Side-chain replacements in a minibinder against an IS200/IS605 family transposase

The target was an IS200/IS605 family transposase from Cyanophyceae, or possibly one domain of it. The site comprised a stretch of strand surface, the adjoining loops and a few helical residues, and the binder was an 85-residue minibinder that faced it with its second and third helices.

Target sequence: MSTSIRYFAHTVSLIKIHIVFVTKYRHPVITGDIEEDIKDLIKGICEKNDCILEDAKADLGANDHIHLLIDLAPKVSISKLCNTLKTVTSREIRKRYAKELAPYYWKPVFWKRGFSAVSCGGASLSVLKQYIENQGYDD

Starting binder sequence: DDEFDLTEEEQKAYNERLEAKARKMGALRVYKKARRKNKELNDRLLEAREAGASPERLERLKDILASRDDVLFEIMQEALEEAAQ

A model of the two together, with the target as the first chain:
Amino acid sequence: MSTSIRYFAHTVSLIKIHIVFVTKYRHPVITGDIEEDIKDLIKGICEKNDCILEDAKADLGANDHIHLLIDLAPKVSISKLCNTLKTVTSREIRKRYAKELAPYYWKPVFWKRGFSAVSCGGASLSVLKQYIENQGYDD
Amino acid sequence: DDEFDLTEEEQKAYNERLEAKARKMGALRVYKKARRKNKELNDRLLEAREAGASPERLERLKDILASRDDVLFEIMQEALEEAAQ
Repeated sequence: MSTSIRYFAHTVSLIKIHIVFVTKYRHPVITGDIEEDIKDLIKGICEKNDCILEDAKADLGANDHIHLLIDLAPKVSISKLCNTLKTVTSREIRKRYAKELAPYYWKPVFWKRGFSAVSCGGASLSVLKQYIENQGYDD
Repeated sequence: DDEFDLTEEEQKAYNERLEAKARKMGALRVYKKARRKNKELNDRLLEAREAGASPERLERLKDILASRDDVLFEIMQEALEEAAQ
């Protein structure tokens, strides 16, 4: 009994983080192809950086933020990962969708400065997942 | 629209009251209500642009929204921390 628990407990597991990015001025721009491209870009960056994008959900009502559930290897810096995610997605989305973004942004910006990050694990994971889903429906 | 016609002092007082409410009543409840209100202000900004508001007026509206977004973002982080416990 305890031998099985020790082997399971010694298995290296990823750290699960709930991350939120918000658009500058909360403009409702995370829709359609923009939303899909953001998710694809984030998934690709995570794969290159010892991370797994487990879930991503943009706000369905206001379209002004995206919730990410990311599994990180323990050595990964959350701050560095988020900076890379925001920098790459901002650059690529502004390049691909300049016309669609012009009514909202007159400077080369996309994301609000900063990010929200909450570590999750064990018993709290289902609560944070439900919060992601409720954000999509509440708005 | 009286939210955008507030003075800078009145805008600051609104934000301070919101922060105080979050400490008193809990961040999640305050966040949900304040987020809905900020969305209404965002809609009004876009309406003003569509109606041809001057660049000076649009910049002022953006500054007000940015200030309110900073406070809302802090409250959101507190709400997520409460939910994670």

All structures and changes in binding came from a computer model's assessment of predicted interfaces, and none was measured. Each step was made on, and compared with, the baseline, meaning the best design up to that point. All replacements were in the binder.

Step 1. A84K replaced an alanine near the end of helix 3 that only grazed target Val118, Ser119 and Leu128. The variant came out far behind in the prediction and was dropped. It could not be placed reliably on the target. A long, charged side chain may have been hard to accommodate beside this partly nonpolar patch.

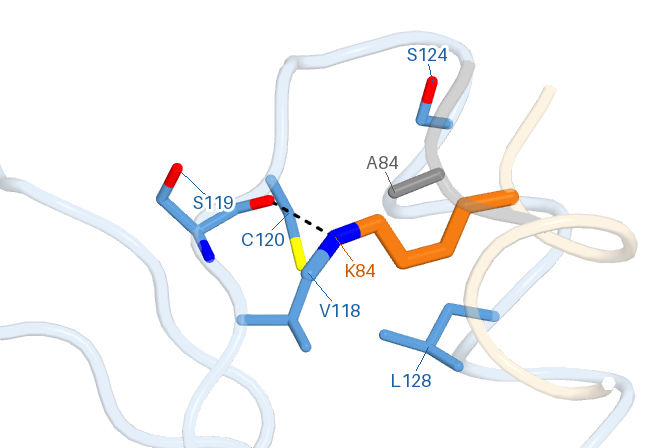
A84K near target Val118, Ser119 and Leu128, with the old side chain in gray, the new one in orange and target residues in blue. Only one of the repeated predictions is pictured each time, with dashes for its possible hydrogen bonds; the discussion ignores those that don't recur across predictions.

Step 2. Q77A shortened a helix 3 glutamine that lay against target Ser116 and hydrogen-bonded to it and to the backbone of Ala117. This was predicted to impair binding severely, and Gln77 was retained. The model found no dependable arrangement for the complex. Alanine cannot form side-chain hydrogen bonds, so the binder had probably lost an anchor to the strand.

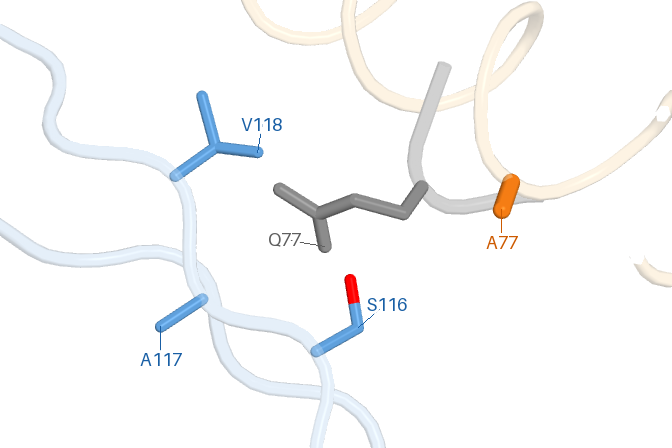
Q77A, overlaid on the baseline pose, beside target Ser116, Ala117 and Val118.

Step 3. R35K and A83E were made together. Arg35, in helix 2, formed salt bridges with target Asp59 and Asp64 while lying near the like-charged Arg26; Ala83, in helix 3, brushed target Leu128. The pair fell far behind in the prediction and was discarded. Its placement was uncertain. Altered salt-bridge geometry or a carboxylate beside leucine could have been responsible, but the two effects were not separated.

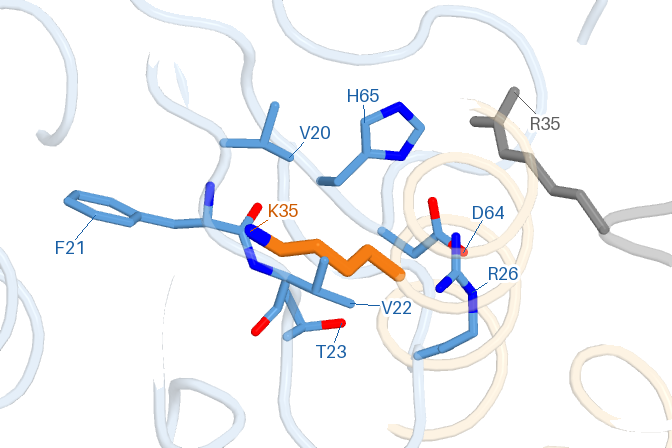
R35K, overlaid on the baseline pose, with target Arg26, Asp64 and His65.

Step 4. L46I and L72V changed a helix 2 leucine resting on target Tyr104 and a helix 3 leucine resting on target Arg26. A large loss of binding was predicted, and both leucines stayed. No reliable complex emerged. Isoleucine and valine branch close to the backbone and suit helices less well than leucine, so either might have disturbed the fit.

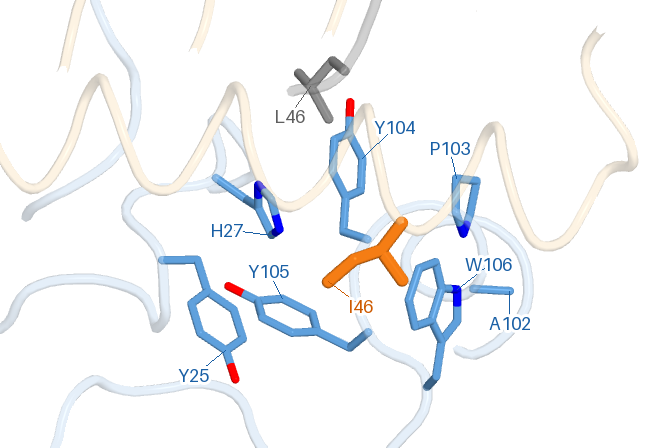
L46I, overlaid on the baseline pose, near target His27, Tyr104 and Trp106.

Step 5. A66D put a carboxylate in place of a helix 3 alanine that lay against target Tyr25. The variant came out ahead in the prediction and became the baseline. Asp66 formed a salt bridge with target Lys24, and this charge pairing probably explained the gain. Elsewhere, binder Leu28, Leu45 and Asp69 gained contact with target Gln135, Tyr25 and Lys112, respectively, while binder Leu80 left target His18.

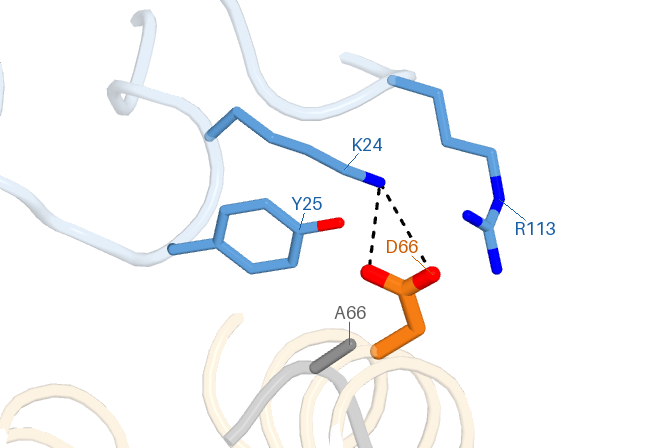
A66D with target Lys24, Tyr25 and Arg113.

Step 6. F73R replaced a helix 3 phenylalanine that covered target Val22, Lys112, Gly114, Phe115 and Ser116. Binding was predicted to be greatly impaired, and the replacement was rejected. The variant had no trustworthy position on the target. Arginine would have brought a positive charge onto a largely nonpolar surface next to Lys112, a plausible source of the penalty.

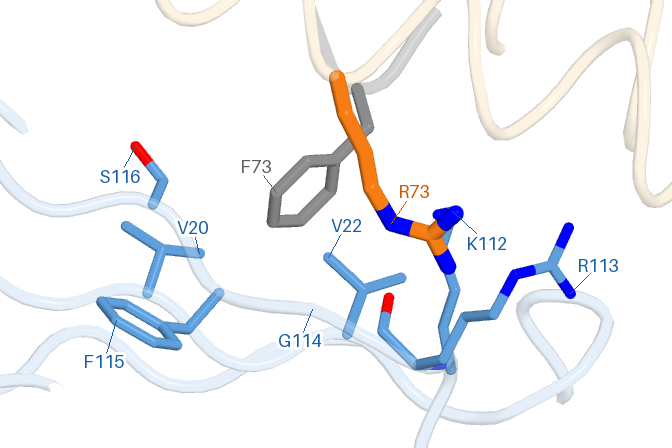
F73R, overlaid on the baseline pose, among target Val22, Lys112, Phe115 and Ser116.

Step 7. N42W and R49I were combined in helix 2. Asn42 touched target Tyr25 and hydrogen-bonded to its backbone, and Arg49 lay along target Trp106. The prediction put the variant far behind, so neither replacement was kept. The model could not settle on a pose. Tryptophan may have crowded the loop, or isoleucine may have failed to reach Trp106; the step did not distinguish these possibilities.

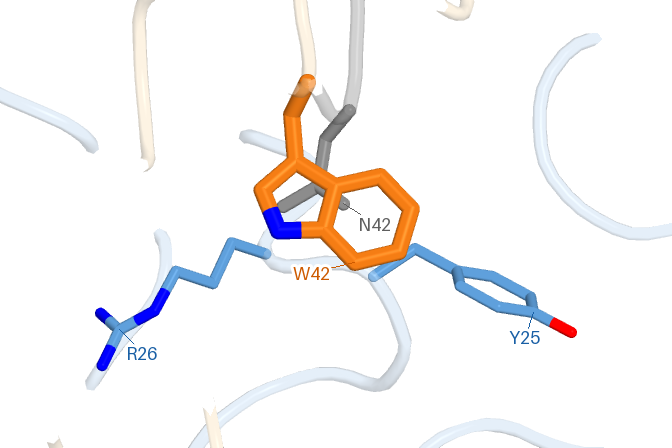
N42W beside target Tyr25 and Arg26.

Step 8. D70E lengthened by one methylene a helix 3 aspartate that formed salt bridges with target Lys112 and Arg113. It was predicted to impair binding and was not adopted. Glu70 paired with Lys112 alone, and close contact was lost between binder Leu28 and target Gln135 and between binder Gln77 and target Ser116. Since the charge was unchanged, side-chain length appeared to matter.

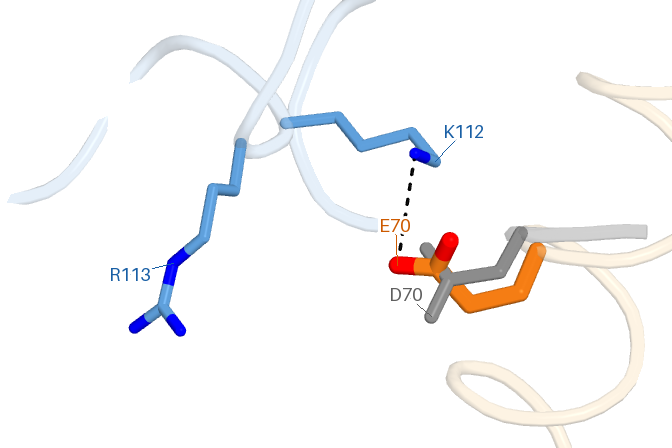
D70E with target Lys112 and Arg113.

Step 9. R35Y replaced the helix 2 arginine, which paired with target Asp59 and Asp64, hydrogen-bonded to His65 and sat close to Arg26. Binding was predicted to improve, and Tyr35 was carried forward. The tyrosine lay against Arg26 and Asp64 and hydrogen-bonded to the latter. Removing repulsion from Arg26 while keeping a bond to Asp64 apparently outweighed the lost salt bridges, including that of binder Asp69 with Arg26. Binder Leu65 also gained contact with target Tyr25.

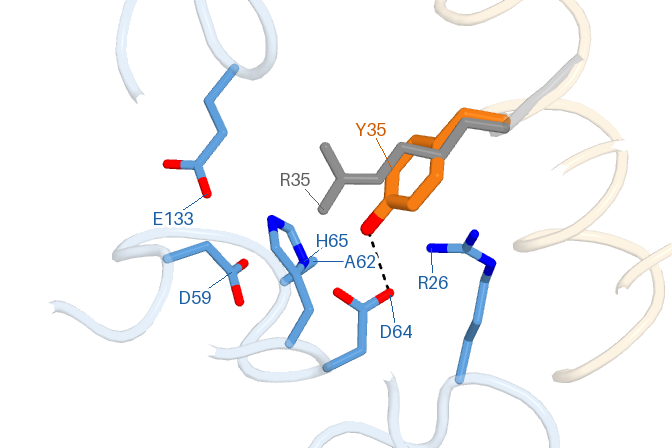
R35Y among target Arg26, Asp59, Asp64 and His65.

Step 10. D70W introduced a large aromatic residue in place of the aspartate, which in this baseline paired with target Lys112. The variant came out far behind in the prediction and was set aside. Its pose was too uncertain to interpret. Loss of the salt bridge, perhaps compounded by the bulk of the indole, was the likely cause.

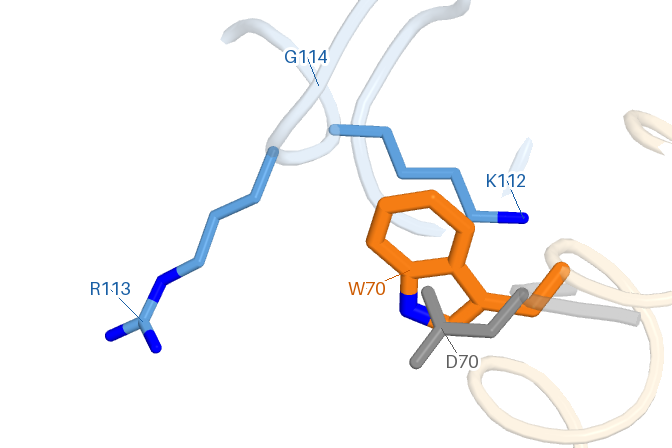
D70W beside target Lys112, Arg113 and Gly114.

Step 11. Y35F removed only the hydroxyl from the tyrosine that touched target Arg26 and Asp64 and hydrogen-bonded to Asp64. The model predicted a large impairment of binding, and Tyr35 remained. Phe35 still lay against Arg26 but no longer engaged Asp64. This suggested that the ring alone was insufficient and that the hydrogen bond was central to the value of tyrosine here.

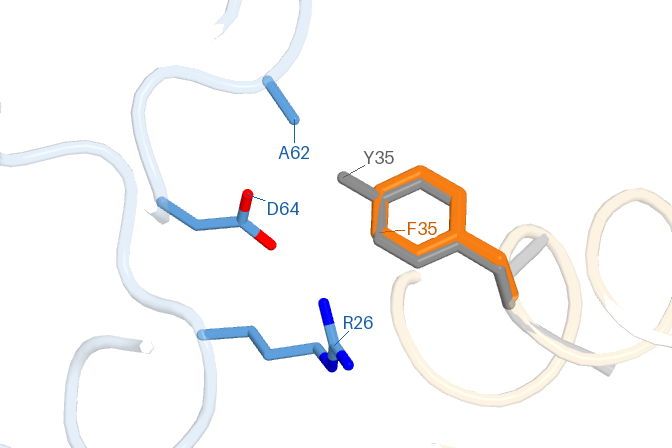
Y35F with target Arg26, Ala62 and Asp64.

Step 12. N42S and F73M were made together. Asn42 touched target Tyr25 and bonded to its backbone, while Phe73 covered the target patch around Val22 and Phe115. The pair came out far ahead in the prediction and formed the new baseline. Ser42 kept the backbone bond, touched Arg26 and added a hydrogen bond to His27; Met73 lay on Val22, Gly114 and Phe115. Binder Lys39 gained a bond to the backbone of target Ala62, and binder Asp66 gained a salt bridge and a backbone hydrogen bond with target Lys112. Smaller or more flexible side chains may have let the helices seat better, although neither replacement could be credited individually.

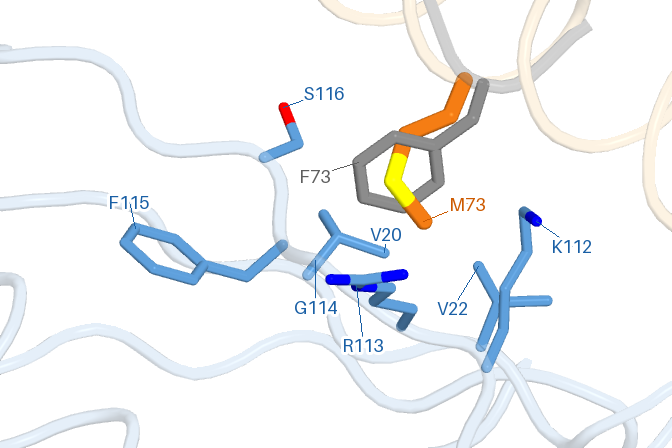
F73M among target Val22, Lys112, Gly114 and Phe115.

Step 13. S42R enlarged the serine that hydrogen-bonded to target His27 and the Tyr25 backbone and touched Arg26. It came out behind in the prediction, and Ser42 was retained. Arg42 instead bonded to the Arg26 backbone and lay against Arg26 and Pro28. Binder Arg49 reached target Pro103, but binder Lys39 lost its salt bridge with target Asp64 and its bonds to the Arg26 and Ala62 backbones. The arginine had probably displaced this neighboring lysine.

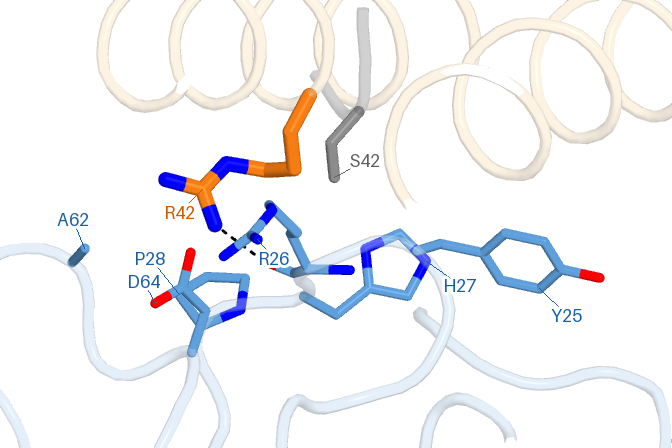
S42R with target Tyr25, Arg26, His27 and Pro28.

Step 14. N38F replaced a helix 2 asparagine that made only glancing contact with target Arg26. The replacement was predicted to improve binding and was carried forward. Phe38 lay against both Tyr25 and Arg26, probably filling underused space with a ring suited to their flat side chains. Binder Tyr31 gained a hydrogen bond to Arg26, and binder Leu46 reached target Trp106. Binder Lys39, Ser42 and Arg49 gave up contacts with target Ala62, Arg26 and Ala102, respectively.

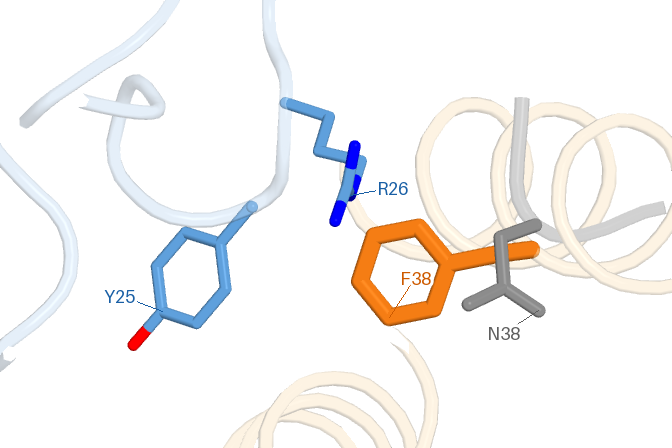
N38F beside target Tyr25 and Arg26.

Step 15. R36E reversed the charge of a helix 2 residue that had no persistent contact with the target. The variant came out about level in the prediction, leaving the baseline unchanged. Glu36 likewise found no lasting partner, although binder Tyr31 gained contact with target Ile132. Charge at this position seemed to matter little.

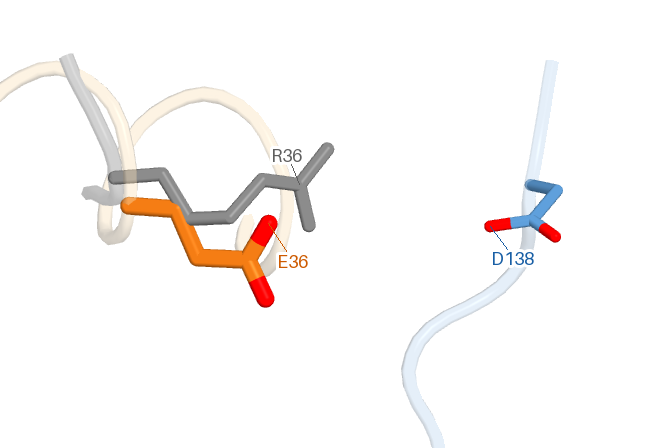
R36E with target Asp138.

Step 16. A84N placed an amide where the alanine lightly touched target Val118, Ser119 and Leu128. Predicted binding was essentially unchanged, and Ala84 stayed. Asn84 rested on Val118 and hydrogen-bonded to the backbones of Ser119 and Gly121. The position thus tolerated a short, neutral polar residue, unlike lysine, but the contacts did not explain why the added bonds brought no gain.

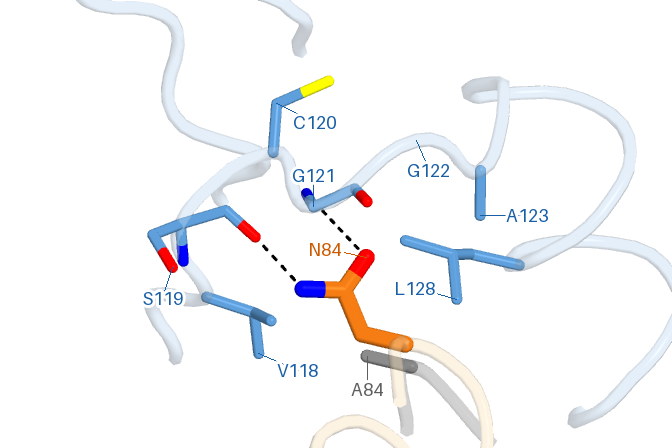
A84N near target Val118, Ser119, Gly121 and Leu128.

Step 17. F38V and D70Y replaced the ring lying against target Tyr25 and Arg26 and the aspartate paired with target Lys112. Together they were predicted to impair binding greatly and were discarded. Val38 touched only Arg26, and Tyr70 scarcely reached Lys112. Binder Tyr31 and Leu72 lost their interactions with Arg26, and binder Leu46 left target Trp106; new contacts with target Ile132, Gly136 and Tyr137 evidently did not compensate. Either replacement could have contributed, although the result agreed with the earlier preference for Asp70.

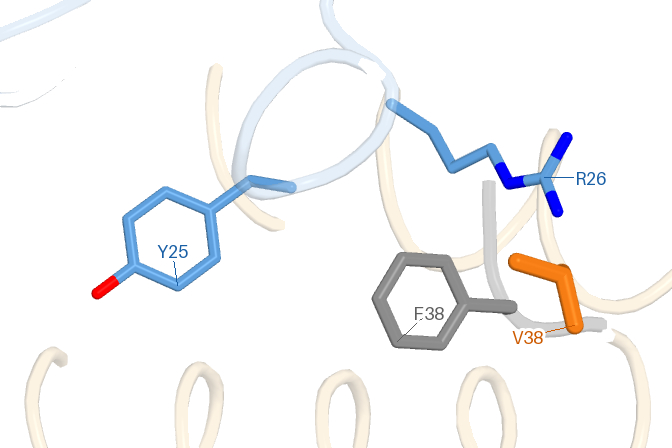
F38V beside target Tyr25 and Arg26.

Step 18. F38Y added a hydroxyl to the phenylalanine resting on target Tyr25 and Arg26. The prediction placed it roughly even with the baseline, and Phe38 was kept. Tyr38 touched the same residues and formed no new hydrogen bond. In contrast to position 35, the ring alone appeared sufficient here.

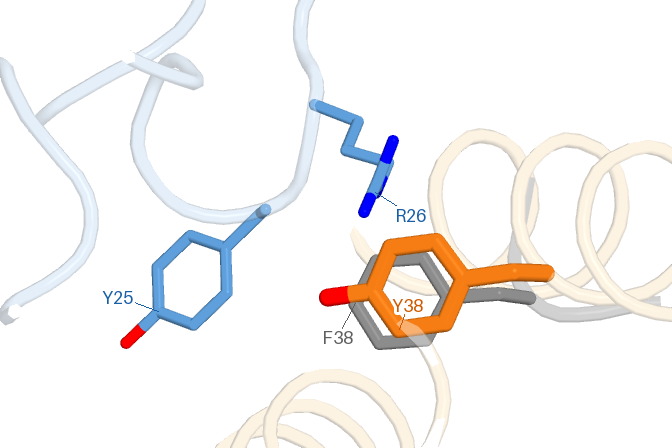
F38Y with target Tyr25 and Arg26.

The best design was that of step 14, which carried R35Y, N38F, N42S, A66D and F73M. It came out far ahead of the starting binder in the prediction, and its interface was modelled with confidence.

Final binder sequence: DDEFDLTEEEQKAYNERLEAKARKMGALRVYKKAYRKFKELSDRLLEAREAGASPERLERLKDILDSRDDVLMEIMQEALEEAAQ

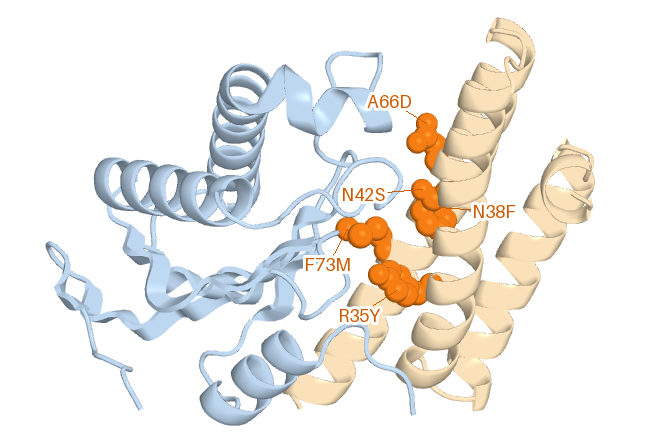
The final complex, with the target in pale blue, the binder in pale orange and the side chains that differ from the start as orange spheres.

Overall, the predictions favored a binder that enclosed the target loop around Tyr25 and Arg26. On helix 2, they preferred tyrosine at position 35, with its hydroxyl bonded to target Asp64, and an aromatic ring at 38. A small polar residue at 42, bonded to the loop and leaving room for binder Lys39, was also preferred. On helix 3, they favored aspartates at 66 and 70 opposite target Lys24 and Lys112, a nonpolar residue at 73 over target Val22 and Phe115, and glutamine at 77 bonded to target Ser116 and the Ala117 backbone. Serine at 42 and methionine at 73 were introduced only as a pair, and binder Leu46, Arg49, Leu72 and Ala83 were changed only in combinations, so their individual contributions remained unresolved. The predictions disfavored arginine at 42 or 73, lysine at 84, longer or bulkier residues at 70, and removal of the hydrogen-bonding groups at 35 or 77.